# Mutating a nanobody against a ProQ/FINO family protein

The target, a ProQ/FINO family protein from Betaproteobacteria: MKPNTETALGAALKSAVQSLSKKKQTEMIADHVYSKFDVFRQFRPLALGIHESLIAALPQFDSTLISRVVANHCRKPRYVKSLARGGKRFDLANKPVGEVSAEEKKAAEQMSAPKPAPAPADAAPAEPAGDAAE

The starting nanobody (VHH): EVQLVESGGGVVQPGGSLRLSCAASGFISRLDPMYWYRQAAGIERELIASIFVGIGPEYADSVKGRFTISRDNSENTMYLQMNSLRAEDTGLYYCVKENFDRYRNTIGPDVWGQGTLVTVSS

Folding the sequences together gives this model.
Amino acid sequence: MKPNTETALGAALKSAVQSLSKKKQTEMIADHVYSKFDVFRQFRPLALGIHESLIAALPQFDSTLISRVVANHCRKPRYVKSLARGGKRFDLANKPVGEVSAEEKKAAEQMSAPKPAPAPADAAPAEPAGDAAE
Amino acid sequence: EVQLVESGGGVVQPGGSLRLSCAASGFISRLDPMYWYRQAAGIERELIASIFVGIGPEYADSVKGRFTISRDNSENTMYLQMNSLRAEDTGLYYCVKENFDRYRNTIGPDVWGQGTLVTVSS
Repeated sequence: MKPNTETALGAALKSAVQSLSKKKQTEMIADHVYSKFDVFRQFRPLALGIHESLIAALPQFDSTLISRVVANHCRKPRYVKSLARGGKRFDLANKPVGEVSAEEKKAAEQMSAPKPAPAPADAAPAEPAGDAAE
Repeated sequence: EVQLVESGGGVVQPGGSLRLSCAASGFISRLDPMYWYRQAAGIERELIASIFVGIGPEYADSVKGRFTISRDNSENTMYLQMNSLRAEDTGLYYCVKENFDRYRNTIGPDVWGQGTLVTVSS
């Protein structure tokens, strides 16, 4: 028993979280992040290096799993669309702390666009007759 | 820049097995999701398997129980073990990597391999 420590119930709850599978811990982290941080719930463009800020804010959780939660969030179409709209980036307190660059916005616009019409299906371009020389 | 190269395709009888490999040239973060897609003639590409570190593999219903995705973290290689193959599994199989920048929180264009052909016929 630690001196000046938490209650027996509090210590048991922390230990129970650490014993869960990595999949379950990842789900718990995601639920916690969406519950606690408006910037995630609102799908705003995130501050550069936000995974490091989350790791510092959530020391009870594994840092690799926190990074996975951020990566999974950022691949969702709603987040990609937020980058395509451009504008400010936001920190964990939902305050503006930077901007989406023009290059990042352009890339996100291309990712959000409807799938282009299929290219001609015969992807073996006909070699022009007489151009087959090496 | 990362390039993906699939291998292991071929002709196999129904009920047979094949193991596809996807080798990456260049760095791949273990946090980058990777996928297998397939495309049969006249049909749009179908996502059939995905792998993401710590969550485990996910599969399309059409292949669940027959296909197993795996990833060798030390060798930058992803695999697809295909068992109990059927005629409808015939197609061009692609490995795919999402292009995620963890620092900038941005997704770029996906990286696709050239594909490896699987033909299931008697």

The site combined a basic helical surface, bearing target Arg68 and Arg75, with a loop running from target Leu46 to Gly49. The nanobody's CDR1 and CDR2 gathered around target Arg68, while CDR3 followed the target loop and reached target Ala71, Cys74, Arg89 and Glu104.

All structures and binding changes described here were computed, not measured. Residues belong to the nanobody unless labelled as the target's, and numbering is sequential along each chain, without an antibody scheme. Each mutant was made from and compared with the reference, the best design so far.

## Ile55→His + Phe100→Tyr + Arg104→Tyr

Predicted binding was weaker than for the starting design, which remained the reference. Tyrosine could not reproduce Arg104's salt bridge to target Glu104, and at position 100 it added a hydroxyl to a ring that had rested on target Ala71 and Cys74. Either may have mattered, but the mutant could not be placed reliably on the target.

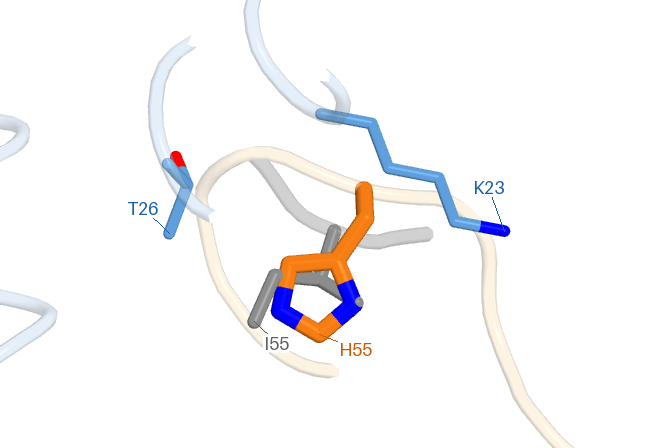
Ile55→His overlaid on the reference pose near target Lys23 and Thr26, with the old side chain gray, the new one orange and target residues blue. These views use one predicted model apiece and draw its polar contacts as dashes; the text counts only contacts that most of the models share.

## Arg102→Pro + Arg104→Thr

Replacing both arginines lowered predicted affinity and left the binding geometry uncertain. Arg102 had lain against target His51, and Arg104 against target Leu48. Threonine, short and neutral, probably sacrificed that Leu48 contact along with the salt bridge.

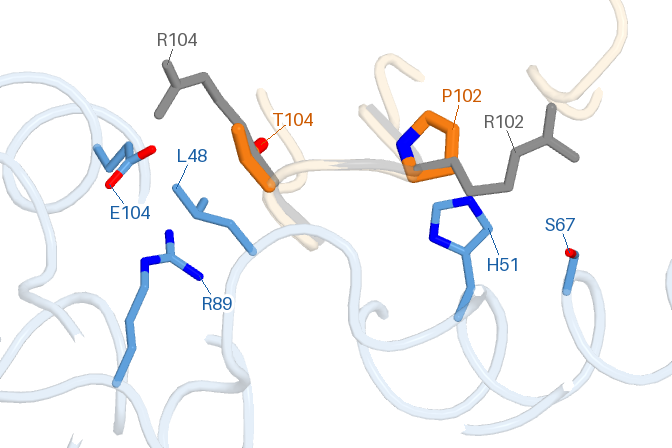
Arg102→Pro and Arg104→Thr with target Leu48, His51, Ser67, Arg89 and Glu104.

## Arg30→Gln + Thr106→Lys

This pair made predicted binding much weaker, with no dependable pose. Glutamine should have eased the repulsion between Arg30 and target Arg68. Any benefit may have been outweighed by putting a long, charged lysine where Thr106 had fitted against target Leu83 and Glu104.

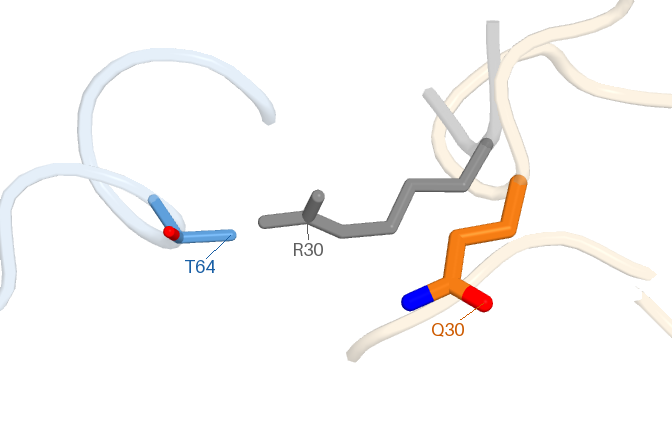
Arg30→Gln overlaid on the reference pose beside target Thr64.

## Val53→Tyr + Gly54→Trp + Arg102→Asn + Arg104→Lys

Predicted affinity was far lower. Val53 had contacted target Arg68, and Gly54 had grazed target Lys22, Lys23 and Arg68, so aromatic replacements may have crowded CDR2. Lysine preserved the charge at 104 but not arginine's hydrogen-bonding geometry. No reliable complex emerged to separate these explanations.

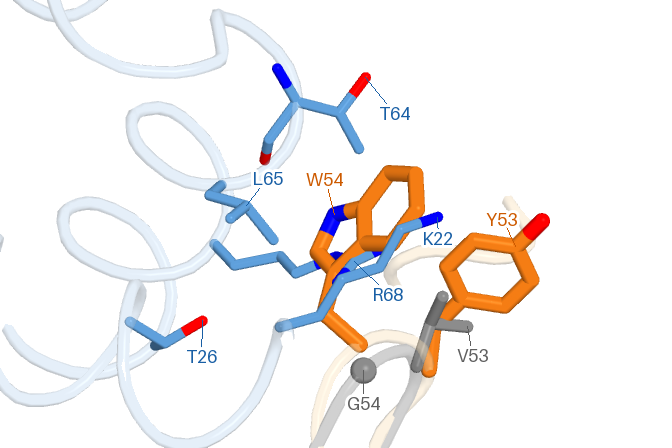
Val53→Tyr and Gly54→Trp on the reference pose, with target Lys22, Thr26, Thr64, Leu65 and Arg68.

## Val53→Glu + Gly54→Trp

The mutant was predicted to bind much more weakly, and its placement was unresolved. Although glutamate might seem suited to target Arg68, lost valine packing or the bulk of tryptophan could have overridden any attraction.

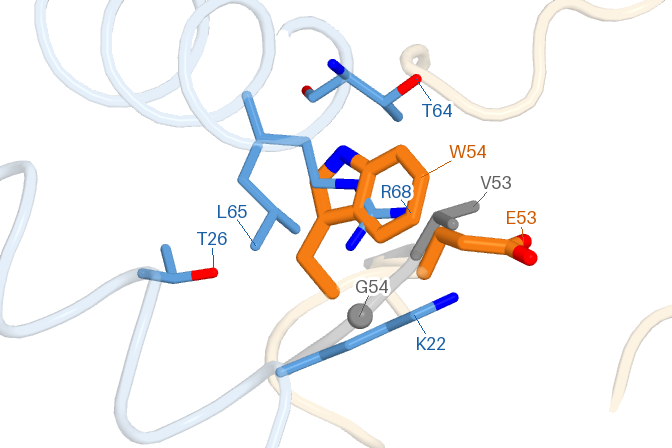
Val53→Glu and Gly54→Trp on the reference pose, with target Lys22, Thr26, Thr64, Leu65 and Arg68.

## Gly54→Ser + Arg104→Thr + Asn105→Gly + Ile107→Val

Predicted affinity fell sharply, leaving no trustworthy geometry. Asn105 had hydrogen-bonded to the backbone of target Ala47 and nestled among target Leu46, Cys74 and Tyr79. Removing its side chain together with Arg104's charge plausibly loosened CDR3.

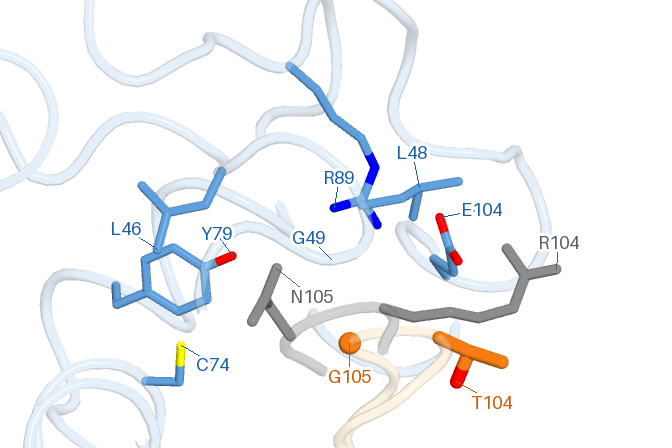
Arg104→Thr and Asn105→Gly on the reference pose, with target residues including Leu46, Cys74, Tyr79 and Glu104.

## Asn105→Gly + Thr106→Ser + Gly108→Asp

Much weaker predicted binding followed here too. Glycine again removed the Asn105 side chain, while serine trimmed a residue that had touched target Leu83. CDR3 may have become too flexible, although its new contacts could not be established.

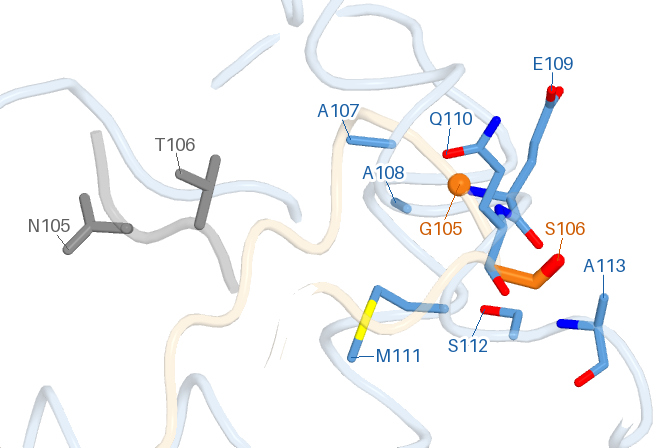
Asn105→Gly and Thr106→Ser on the reference pose, with target Ala107 through Ala113.

## Phe52→Tyr + Phe100→Leu + Tyr103→Phe + Gly108→Val

These mostly conservative mutations gave far lower predicted affinity. Leucine may have fitted target Ala71 and Cys74 less well than the Phe100 ring, or valine may have disturbed a loop shape permitted by Gly108. With the pose uncertain, the cause remained open.

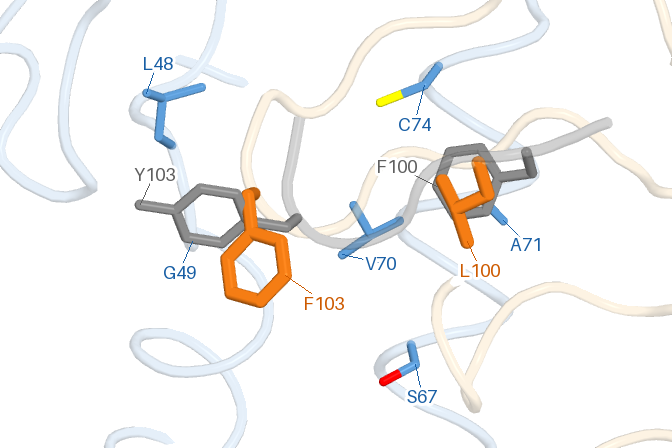
Phe100→Leu and Tyr103→Phe with target Leu48, Gly49, Ser67, Val70, Ala71 and Cys74.

## Val53→Ala + Arg102→Pro + Ile107→Val

Predicted binding was stronger, and this mutant replaced the starting design as the reference. In a shifted pose, Pro102 made a backbone hydrogen bond to target His51, where arginine had simply packed. Val107 kept contact with target Arg75 but not Met111, and Ala53 gave up target Arg68.

Elsewhere, Ile55 met target Lys22 and Asp110 formed a salt bridge with target Arg75, while Thr106 left target Leu83. Proline may have helped by stiffening CDR3 and removing positive charge near a basic surface, but its effect was not isolated. Both Pro102 and Val107 had appeared in poorer mutants containing Arg104→Thr, so a losing combination need not condemn each member.

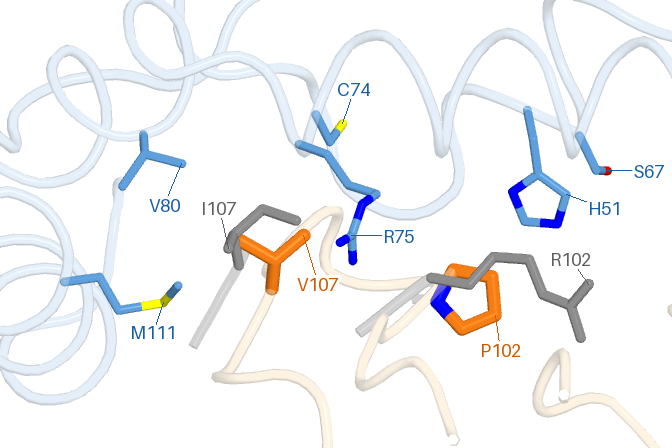
Arg102→Pro and Ile107→Val with target His51, Ser67, Cys74, Arg75, Val80 and Met111.

## Pro33→Lys + Gly56→Pro

The pair raised predicted affinity, and both mutations were carried forward. Neither position had held a steady contact in the reference. After another shift in pose, Lys33 lay against target Arg68 and Pro56 against target Lys22. Proline may have steadied CDR2 while adding nonpolar surface; the lysine contact, between like charges, offered no obvious explanation.

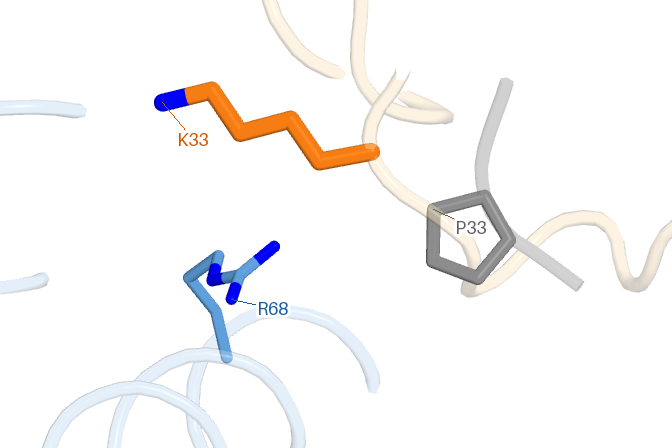
Pro33→Lys with target Arg68.

## Leu31→Ile + Phe52→Asp + Ala53→Val + Tyr103→Asn

Predicted affinity was higher again, making this the reference. The nanobody moved, and Ile31 contacted target Thr64, Ser67 and Arg68, with a backbone hydrogen bond to the last, whereas leucine had rested only on target Ser67. The restored Val53 covered target Thr64, Leu65 and Arg68. Asp52 lost phenylalanine's contact with target Thr64 but brought negative charge beside target Arg68. Better packing and charge matching probably acted together.

Asn103 surrendered tyrosine's packing on target Leu48 and Gly49 yet kept the main-chain hydrogen bond to that glycine, suggesting that the ring was dispensable here. The Gly54 backbone gained a hydrogen bond to target Thr26, and Ile55 and Pro56 reached target Lys23. Lys33 parted from target Arg68, and Ile55 from target Leu65.

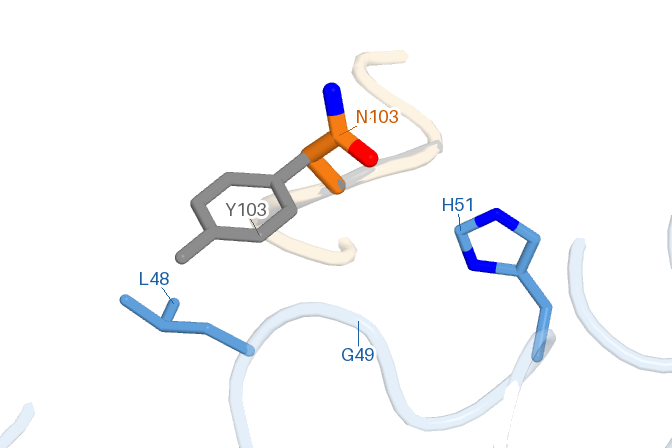
Tyr103→Asn with target Leu48, Gly49 and His51.

## Asp32→Ser + Gly54→Ile + Pro102→Ala

Predicted binding became far weaker, with no settled pose, and the reference stood. Gly54 and Pro102 had bonded through their backbones to target Thr26 and His51, respectively. Glycine and proline have unusual backbone preferences, so replacing them may have misaligned those bonds.

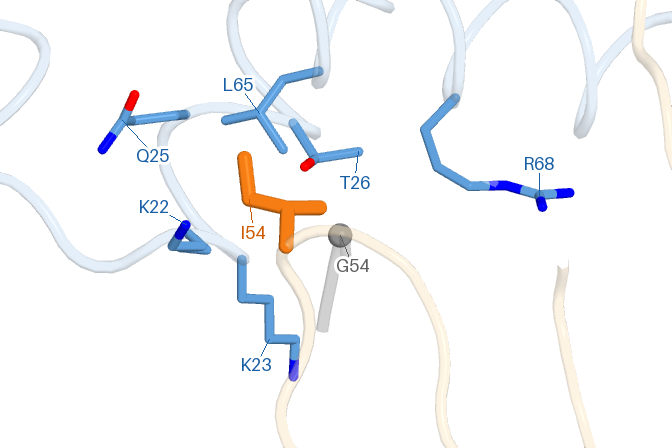
Gly54→Ile on the reference pose, with target Lys22, Lys23, Gln25, Thr26, Leu65 and Arg68.

## Arg30→Met + Ile31→Leu + Arg104→Asp + Val111→Arg

This combination had much lower predicted affinity. Aspartate at 104 would turn attraction to target Glu104 into repulsion, apparently without enough compensation from nearby target Arg89. Reverting Ile31 may also have cost helix packing, though the modelled complex was too uncertain to show it.

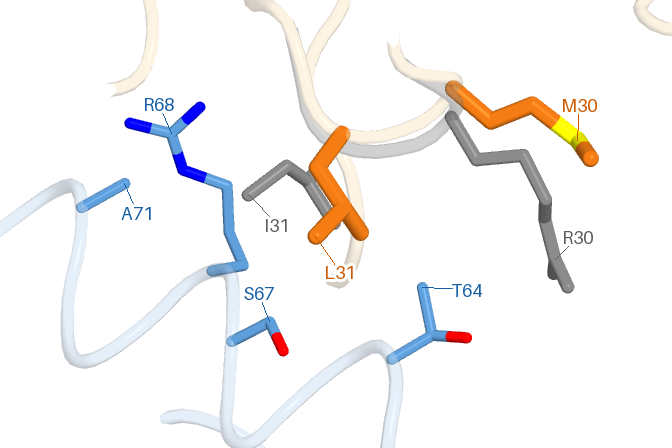
Arg30→Met and Ile31→Leu on the reference pose, with target Thr64, Ser67, Arg68 and Ala71.

## Thr106→Pro + Asp110→Thr

A large drop in predicted affinity resulted, and the pose was unclear. Thr106 had leaned on target Glu104, while Asp110 now only brushed target Arg75 and Glu127. Proline may have distorted the backbone beside Arg104 and Asn105, and losing an acid near target Arg75 could have added to the cost.

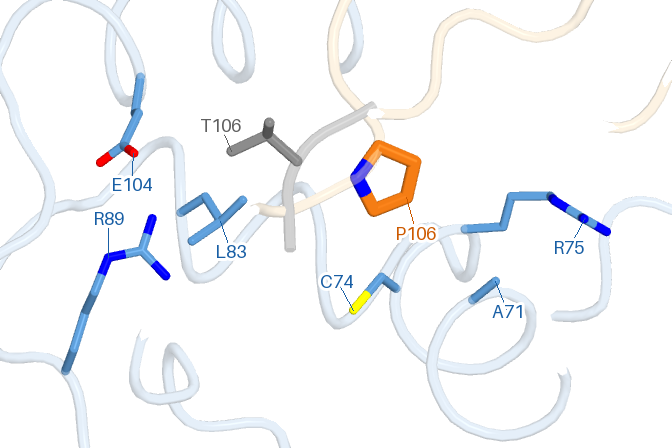
Thr106→Pro with target Ala71, Cys74, Arg75, Leu83, Arg89 and Glu104.

## Ile31→Ser + Val53→Ser + Arg104→Thr + Gly108→Asp

Binding was predicted to be much weaker, with no reliable placement. The serines removed branched nonpolar groups that had covered target Thr64 and Arg68, and threonine removed the partner of target Glu104. Both parts of the interface probably suffered.

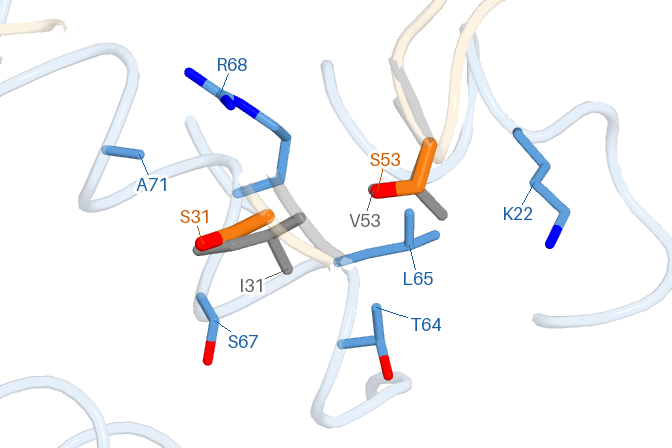
Ile31→Ser and Val53→Ser on the reference pose, with target residues including Thr64, Leu65, Ser67 and Arg68.

## Arg30→Tyr + Gly54→Ala + Phe100→Val + Arg104→Ser

Predicted affinity dropped steeply, and the new contacts were indeterminate. Smaller residues at 100 and 104 presumably lost the ring packing on target Ala71 and Cys74 and the salt bridge to target Glu104. Alanine at 54 therefore could not be blamed alone.

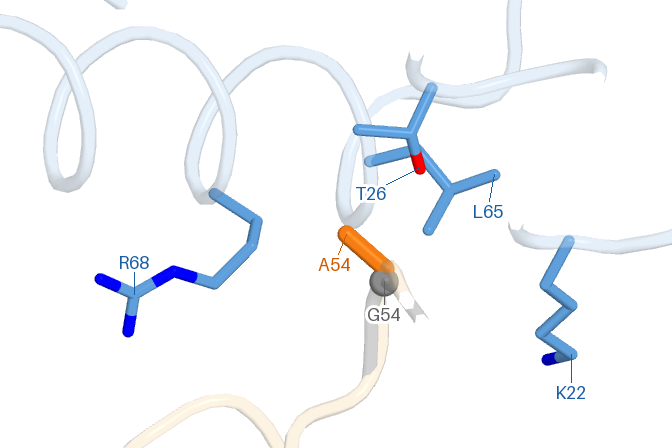
Gly54→Ala on the reference pose, with target Lys22, Thr26, Leu65 and Arg68.

## Gly54→Phe + Glu98→Asp

These mutations greatly weakened predicted binding and left the pose in doubt. Glu98 had formed salt bridges with target Arg68 and Arg75, which aspartate, one methylene shorter, may have failed to reach. Phenylalanine could also have displaced the CDR2 backbone from target Thr26.

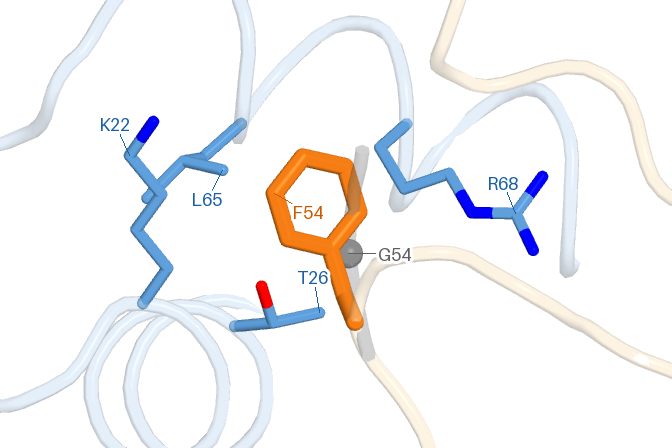
Gly54→Phe with target Lys22, Thr26, Leu65 and Arg68.

## The resulting design

The best design carried Leu31→Ile + Pro33→Lys + Phe52→Asp + Gly56→Pro + Arg102→Pro + Tyr103→Asn + Ile107→Val. Its predicted binding was far stronger than that of the starting nanobody, and its interface was modelled with confidence.

Its sequence: EVQLVESGGGVVQPGGSLRLSCAASGFISRIDKMYWYRQAAGIERELIASIDVGIPPEYADSVKGRFTISRDNSENTMYLQMNSLRAEDTGLYYCVKENFDPNRNTVGPDVWGQGTLVTVSS

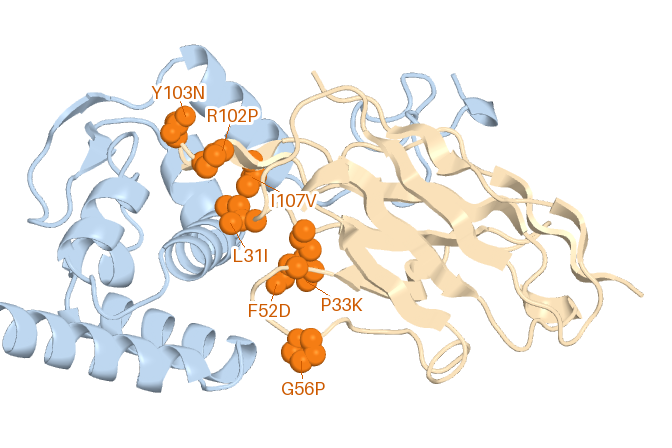
The whole final complex, with the target pale blue, the nanobody pale orange and side chains differing from the start as orange spheres.

## What the target wants from a binder

On the basic helical surface, the predictions favored branched nonpolar residues together with acids. Ile31 and Val53 covered the region around target Thr64 and Arg68, Val107 met target Arg75, Asp52 sat beside target Arg68, and Glu98 bridged both arginines. Phe100 supplied a ring over target Ala71 and Cys74, while Ile55 and Pro56 lay against target Lys23.

Backbone hydrogen bonds came from Gly54, Pro102 and Asn103, where loop shape probably mattered most. The favored designs also kept a long, basic Arg104 for target Glu104, the Asn105 amide for the backbone of target Ala47, and a compact Thr106.

The predictions disfavored every combination that enlarged Gly54, shortened Glu98, or replaced Phe100, Arg104, Asn105, Thr106 or Gly108. None of these changes was tested alone, but the results favor preserving those residues while adjusting packing and charge around target Arg68.